Side-chain changes in a minibinder against a Thermomonosporaceae ATP-binding protein

A surface made largely of loops poses an awkward chemical problem. Its glycines, prolines and histidines offer exposed backbone and small rings, and a partner must cover these while replacing the hydrogen bonds they would otherwise make with water. Here the surface belongs to an ATP-binding protein from Thermomonosporaceae, possibly a single domain of it, and the partner is a helical minibinder of 94 residues. All structures and binding outcomes are computed by a model, and none is measured.

Target sequence: MGGAVPEVWISAADGCDMVRADAVVMFRMDHTGRLTAQLRDEAKVSVTLLEGSSGSGHPPADFHRRLARAIAELADSSGAHLIRAESTDGAWSWISEAL

Starting binder sequence: SLLEVNYENVMSWIPVFVREVEEEGAKYISVEEAKELAARLTKALREALENEDAERLSKISEAFYNFMAVALDPESTEEEYEAAKEELERLINQ

Here is the predicted structure of the unmutated complex.
């Protein structure tokens, strides 16, 4: 059992990788709607959390701020959590699930 | 409502576009032109929301996202820029 410290993971865009939230030093939203996370230990290595483009529209421009808030809201939780983006008819949200 | 959420999403990107033109420059559009277009775009989106015109809001939003991508891409040709601009202006002037 880990102590009271939560493990918060964020799903990469391809669904193949997960990134520890506490390994990220920066989130970047660009004008294509792409969201990337820059990792602490490899300053020039980024992980794509959302692919940019396209027919389904962009997430809101502040969606990365909402991710930071979602991570912070899990700070007092226990256990491991996975956060991923969800879009339903243009309504974007960050959802979490217990692992 | 879903219409309001979609409106808020596209509205959130308009100031980002203007800021990118201000800070990074753009090959085919000046800051002043970007601000004028942003004002007209804002008005058209607000009208679409007020009229509950989801189709118009969706078409304007898609045209704006394409225009922004083309306008901020240094590899875009003048022809690509003008085509994207013309389509956006056609929709906002309806």
């Amino acid at each position: 059992m880990g102590g009271a410290v939560p493990e918060v993971w964020i799903s990469a865009a391809d669904g193949c990788d997960m990134v520890r939230a506490d390994a990220v030093v920066m989130f970047r939203m660009d004008h294509t709607g792409r969201l990337t996370a820059q990792l602490r230990d490899e300053a020039k290595v980024s992980v794509t959390l959302l692919e940019g483009s396209s027919g389904s529209g962009h997430p809101p421009a502040d969606f990365h701020r909402r991710l930071a808030r979602a991570i912070a809201e899990l700070a007092d939780s226990s256990g491991a959590h996975l956060i991923r983006a969800e879009s339903t008819d243009g309504a974007w949200s960050w959802i979490s699930e217990a692992l | 409502s879903l219409l309001e959420v979609n409106y808020e999403n596209v509205m959130s990107w308009i100031p980002v576009f203007v800021r990118e033109v201000e800070e990074e420059g753009a090959k085919y559009i000046s800051v002043e032109e970007a601000k004028e277009l942003a004002a007209r775009l804002t008005k058209a989106l607000r009208e679409a929301l007020e009229n509950e015109d989801a189709e118009r809001l969706s078409k304007i939003s898609e045209a704006f996202y394409n225009f922004m991508a083309v306008a901020l891409d240094p590899e875009s040709t003048e022809e690509e820029y003008e085509a994207a601009k013309e389509e956006l202006e056609r929709l906002i002037n309806q």

At the start, binder L2, in the opening loop, rests on target D89. Along binder helix 1, V5 meets target A91, N9 reaches P60 and G90, S12 meets A61, and W13 lies between the target's M29–G33 and H58–A61 stretches. From helix 3, binder Y65 touches target G57 and H58, while M68 and L72 touch H31. Each design is made from, and compared with, the best so far, called the incumbent.

Under L2Q and Y65K, the predicted affinity of this binder moves sharply downward. Binder L2 lay against target D89, and Y65 against target G57 and H58, but the variant cannot be placed with confidence. Trading a leucine and an aromatic ring for flexible polar chains may weaken packing at both spots, though the two effects cannot be separated.

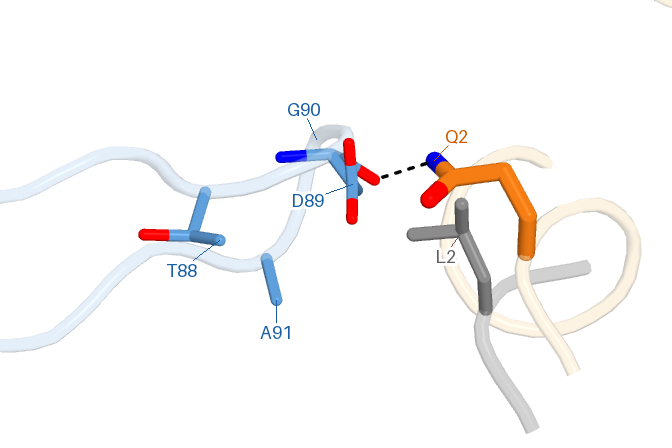
L2Q beside target D89, G90 and A91, with the old side chain gray, the new one orange and target residues blue, as in all close-ups. The close-ups each come from a single predicted structure, whose polar contacts are dashed; some don't hold up in repeat predictions, and the text doesn't count them.

Against the target, the S12P form is predicted to perform far worse than the incumbent. Binder S12 sits against target A61 and hydrogen-bonds to its backbone; with proline, no reliable complex emerges. Proline has no hydroxyl for that bond and also tends to distort a helix, so either effect could contribute.

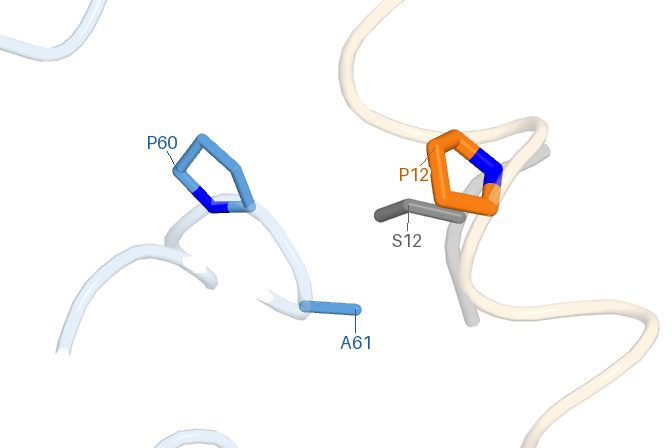
S12P with target P60 and A61.

Predicted affinity for the variant with L2N and A69D goes up. Binder N2 rests on target D89 as leucine did. In helix 3, A69 only grazed target H31, whereas D69 lies against T32 and hydrogen-bonds to S53 and H58, while binder Y65 lets go of target G57. A carboxylate suits these hydroxyl and imidazole donors and plausibly helps, but neither change is tested alone. Both are carried forward.

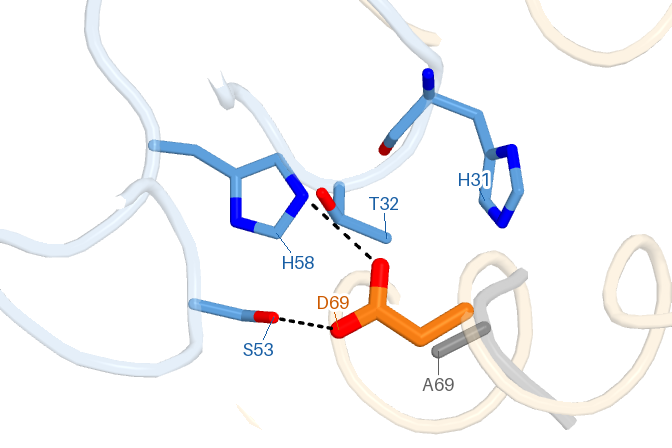
A69D among target H31, T32, S53 and H58.

With N6K and W13Q, modelled affinity falls steeply. Binder N6, in helix 1, only brushed target D89 and G90. W13, however, spread across target M29, D30, H31, G33, H58, P60 and A61 and hydrogen-bonded to the P59 backbone. The variant has no dependable binding geometry. Glutamine seems a poor substitute for so broad a ring, although the lysine may share responsibility.

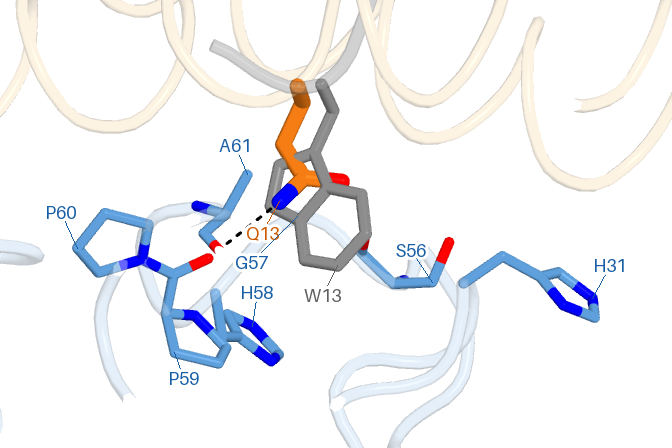
W13Q near target H31 and the loop from S56 to A61.

The form carrying N2H and N6F is expected to perform much worse than the incumbent. Binder H2 only skims target T88 and D89, where asparagine rested on D89, and F6 settles on target G90, which N6 scarcely reached. Two rings may be hard to fit beside this tight target turn, but the contacts do not account for the size of the loss.

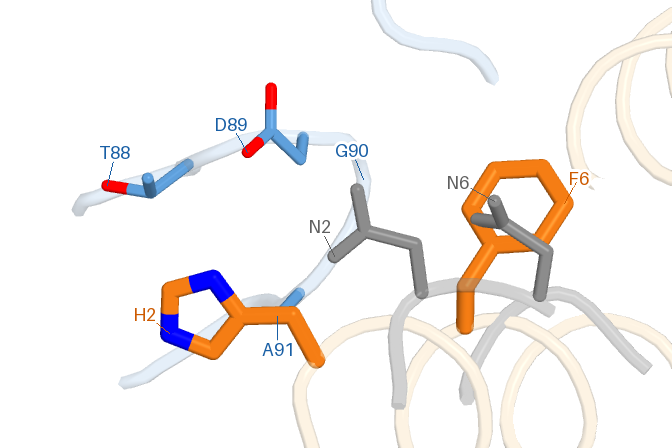
N2H and N6F beside target T88, D89, G90 and A91.

Computed affinity for the N6E and D69E variant goes down. Binder E6 loses even the faint touch that asparagine had with target D89 and G90. Binder E69 keeps target T32 and the hydrogen bond to S53, but not the bond to H58. The longer acid may fit less well, or E6 may be repelled by target D89. Aspartate stays.

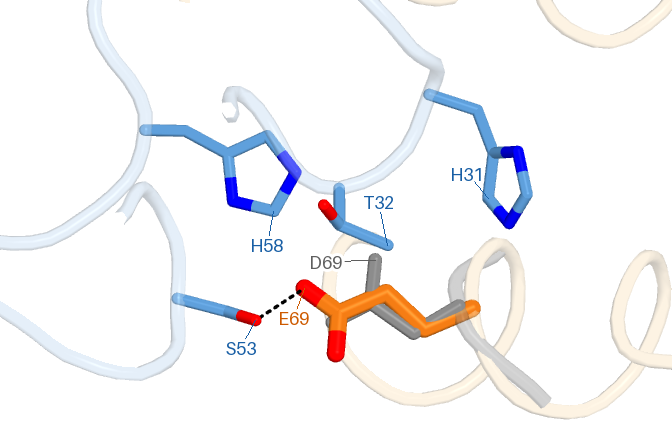
D69E with target H31, T32, S53 and H58.

Under E79A, predicted affinity essentially does not move. This binder position lies in helix 4, and neither glutamate nor alanine keeps any contact with the target. Removing a charge so far from the site appears to matter little, and the change is not kept.

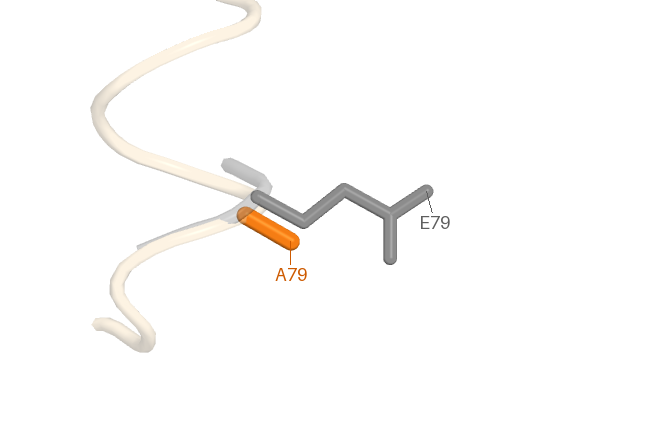
E79A, with no target residue close enough to draw.

Against the target, the V5A form is predicted to perform better than the incumbent. Binder position 5 lies against target A91 both before and after, so no new contact explains the gain. A methyl group may let helix 1 sit more comfortably against the target, and alanine generally favors a helix more than branched valine does. A5 joins N2 and D69 in the incumbent.

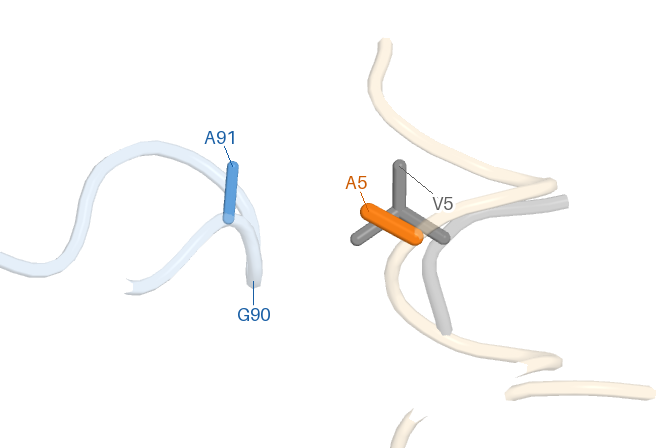
V5A beside target G90 and A91.

Predicted affinity for the E50R variant stays about the same. In binder helix 2, neither the acid nor the arginine makes lasting contact with the target, which presumably explains why even a charge reversal goes unnoticed. The incumbent retains E50.

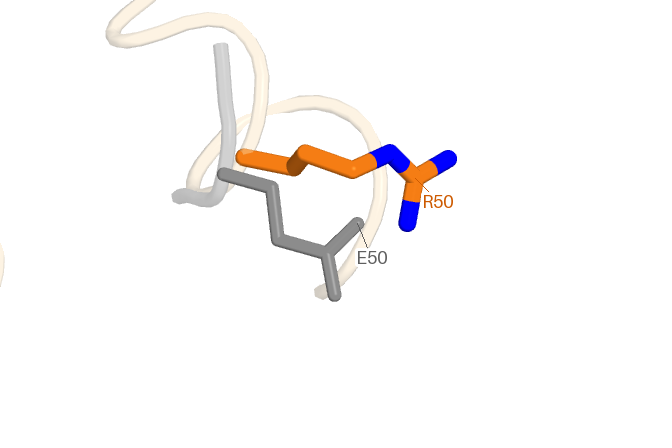
E50R, with no target residue near enough to be shown.

Under W13I and Y65H, computed affinity drops a long way. Binder W13 bridged the target loops around H31 and P59, and Y65 leaned on target H58; the variant yields no trustworthy complex. Isoleucine is hydrophobic but lacks both the flat face and the donor of tryptophan. That may be the problem, though the smaller ring at 65 could also contribute.

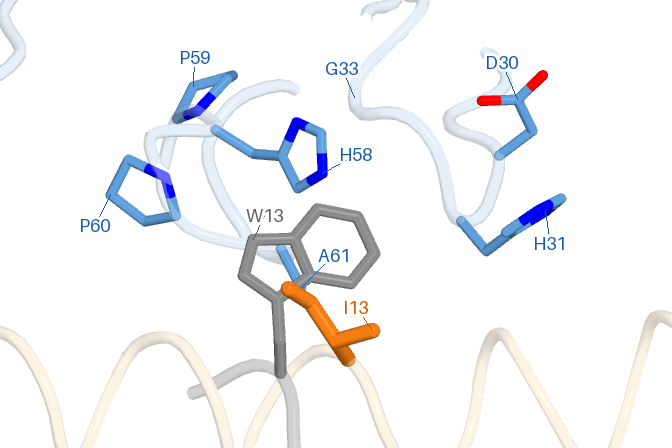
W13I between target D30, H31 and G33 and the H58–A61 loop.

The N9H and D69Y form is modelled as performing far worse than the incumbent. Binder N9 lay on target P60 and hydrogen-bonded to the G90 backbone, while D69 touched target T32 and, in this incumbent, bonded only to S53. No convincing placement is found for the variant. Rigid rings may be unable to reproduce either polar interaction, and their separate effects are unresolved.

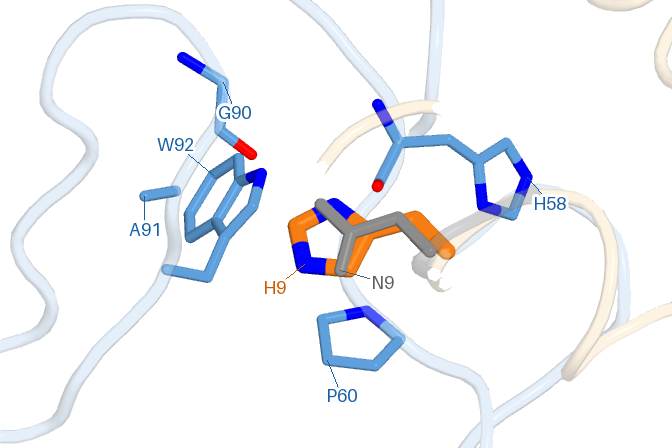
N9H near target H58, P60, G90, A91 and W92.

Expected affinity for the variant with W13E and V16L goes down heavily. Binder V16, a turn along helix 1 from the tryptophan, had only a glancing contact with target A61, and the variant's position on the target is uncertain. Glutamate would put an acid near target D30 and could not normally donate to the P59 carbonyl, making it the likelier cause, though the leucine is not tested separately.

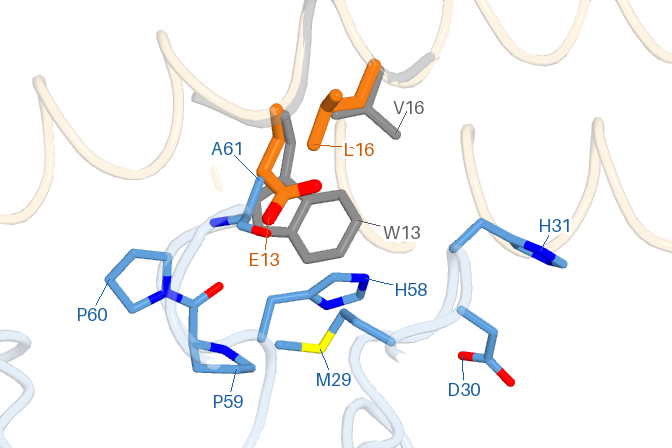
W13E and V16L laid onto the earlier design's pose, near target M29–H31 and H58–A61.

With Y65W and L72S, the predicted affinity of this binder moves far downward. Binder W65 still touches target H58, and S72 still touches target H31. Binder E20 gains contact and a hydrogen bond with H31, while binder W13 loses H58. The larger ring may displace W13, or serine may cover H31 less well than leucine. In either case, the added hydrogen bond does not compensate.

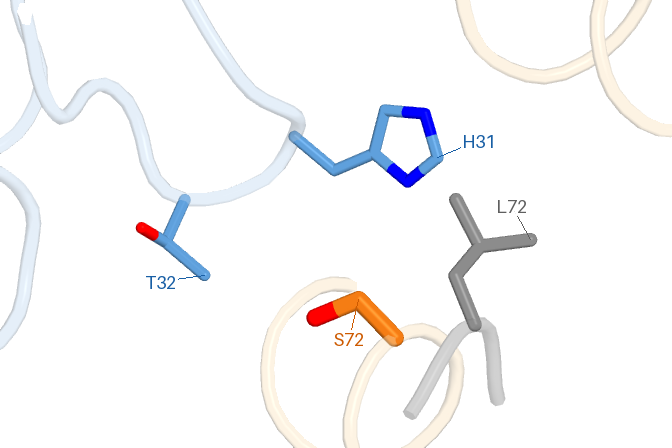
L72S beside target H31 and T32.

Against the target, the W13M form is expected to perform much worse than the incumbent. The binder's indole spanned target M29–G33 and H58–A61, and with methionine the model finds no secure way to dock. This change stands alone, so it shows that the prediction depends on position 13. A flexible hydrophobic chain apparently cannot replace a rigid ring that also donates to the target P59 backbone.

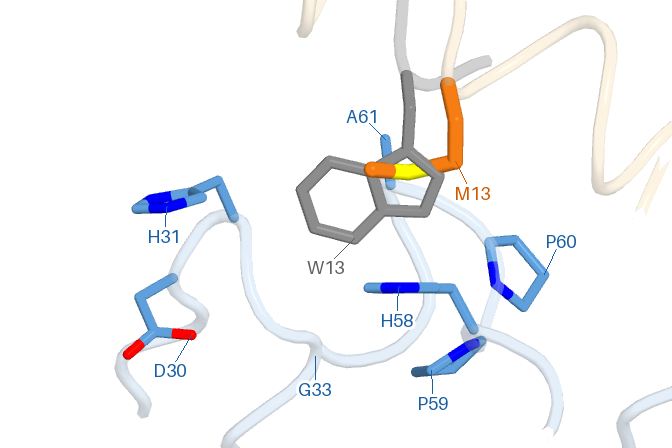
W13M among target D30, H31, G33 and H58–A61.

Predicted affinity for the N2P and W13Y variant goes down. Binder P2 still rests on target D89. Y13 keeps target H31, H58, P60 and A61, lies against P59 and preserves the hydrogen bond to its backbone, but gives up M29, D30 and G33. Binder V16 and M68 pick up contact with target H31. An aromatic donor seems able to do part of the tryptophan's job, and its reduced coverage may explain the decline, although the proline could contribute.

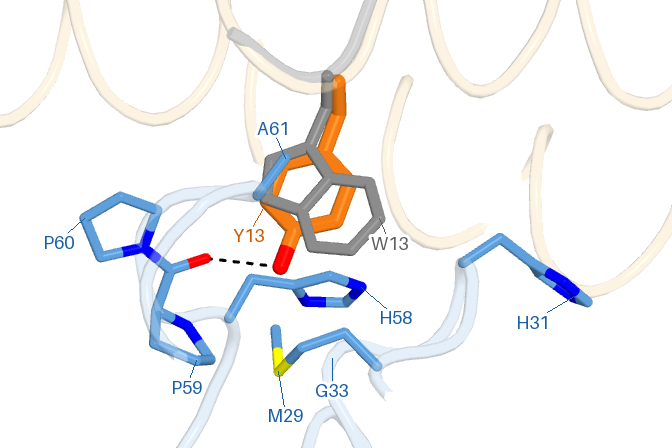
W13Y with target M29, H31, G33 and H58–A61.

Under N9R, modelled affinity moves upward. Like asparagine, binder R9 lies on target P60 and hydrogen-bonds to the G90 backbone, but it also covers P59 and bonds to the H58 backbone. Arginine's length and multiple donors suit exposed carbonyls, and it probably helps by tying the two target loops together. R9 enters the incumbent, where binder W13 no longer touches target P60.

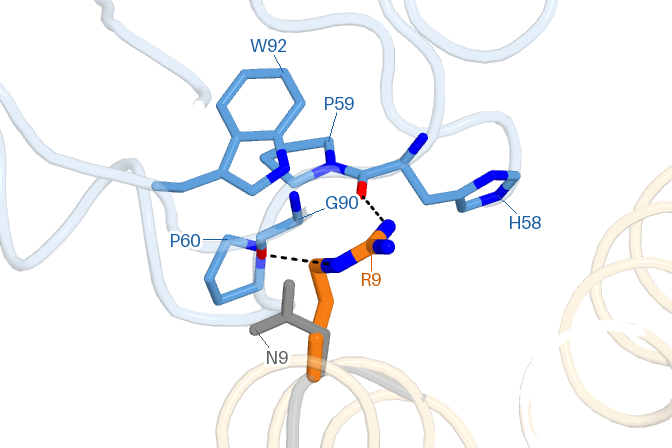
N9R among target H58, P59, P60, G90 and W92.

The form with W13V and D69H is predicted to perform far worse than the incumbent, and it cannot be positioned reliably. The changes remove both the binder's indole from beside target H31 and P59 and its carboxylate from beside target T32 and S53. Small, donor-free valine fits the pattern of the earlier losses at position 13, so little can be concluded about the histidine.

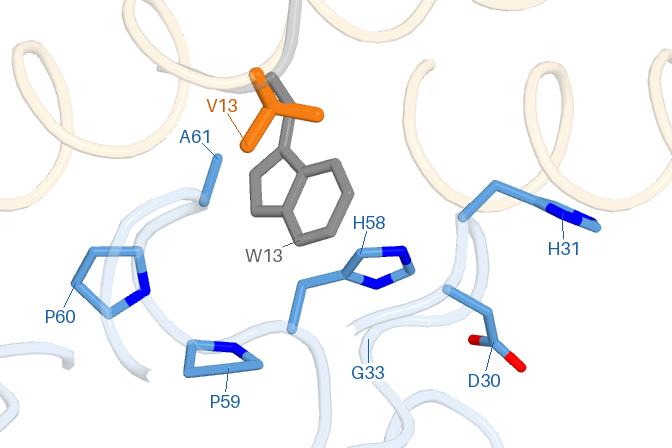
W13V laid onto the earlier design's pose, near target D30, H31, G33 and H58–A61.

Computed affinity for the R9H variant goes down sharply. Binder H9 hydrogen-bonds to the target backbone at H58 and P59 and touches P59, P60 and W92, but the bond to G90 is gone. Binder N2 and A5 leave target D89 and A91, and binder N6 loses the hydrogen bond it had formed with the D89 backbone, while D69 regains target H58. Both asparagine and arginine reached G90, suggesting that this link holds the start of the binder against the target.

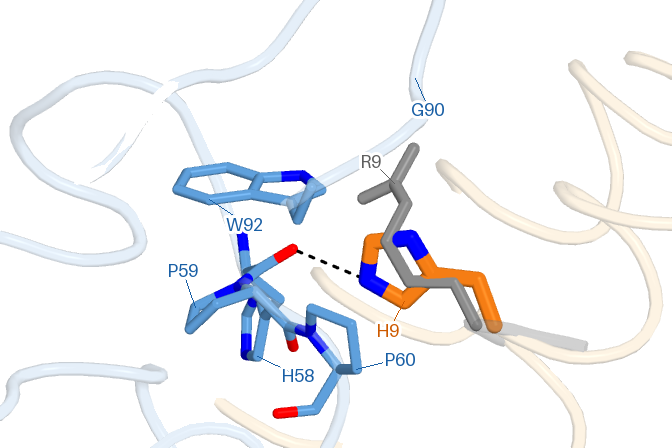
R9H with target H58, P59, P60, G90 and W92.

Under S12V, predicted affinity moves steeply downward. Binder V12 touches target A61 but lacks serine's hydrogen bond to its backbone. Binder W13 also loses target M29 and D30, and M68 loses target H58, despite a renewed bond from D69 to H58. As with proline, the hydroxyl is missing, so a small hydrogen-bonding residue here may help seat the neighboring tryptophan.

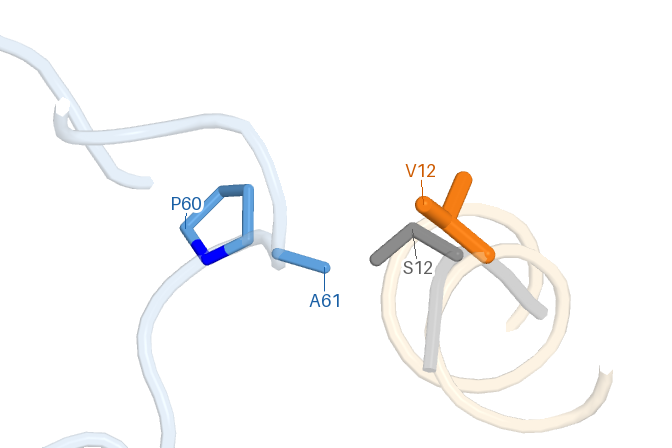
S12V beside target P60 and A61.

The best design overall carries L2N, V5A, N9R and A69D. Its predicted binding is far better than that of the starting design, and its interface is modelled with confidence.

Final binder sequence: SNLEANYERVMSWIPVFVREVEEEGAKYISVEEAKELAARLTKALREALENEDAERLSKISEAFYNFMDVALDPESTEEEYEAAKEELERLINQ

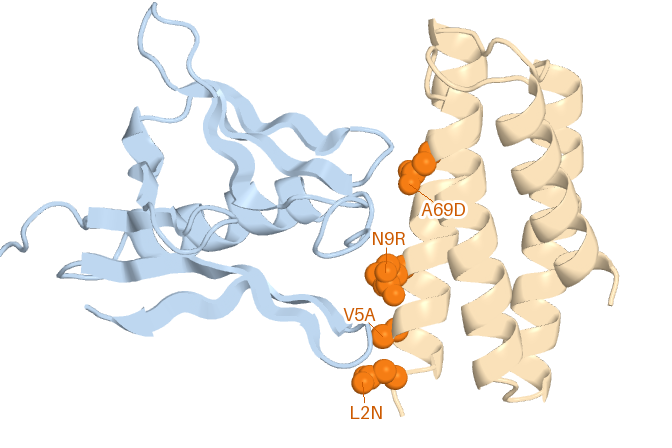
The final complex, with the target pale blue, the binder pale orange and side chains that differ from the start as orange spheres.

The predictions favor an interface carried by binder positions 9, 12 and 13, which combine packing with hydrogen bonds to the target backbone. Position 13 is best served by tryptophan, spanning target M29–G33 and H58–A61 and donating to P59. Position 12 favors a small hydroxyl-bearing side chain for target A61, and position 9 a long donor, arginine, that reaches both target H58 and G90. Position 5 prefers alanine to valine against target A91.

Evidence elsewhere comes from paired changes and is less certain. It favors a short acid at binder position 69, beside target T32 and S53, and asparagines at 2 and 6, beside target D89. It also supports keeping binder Y65 on target H58 and L72 on target H31.

The predictions argue against non-aromatic residues at binder position 13, proline or valine at 12, histidine at 9 and, more tentatively, rings at 6 and 69. Altering charge at the remote positions 50 and 79 offers no predicted benefit, nor does a new hydrogen bond appear to repay the loss of packing around W13.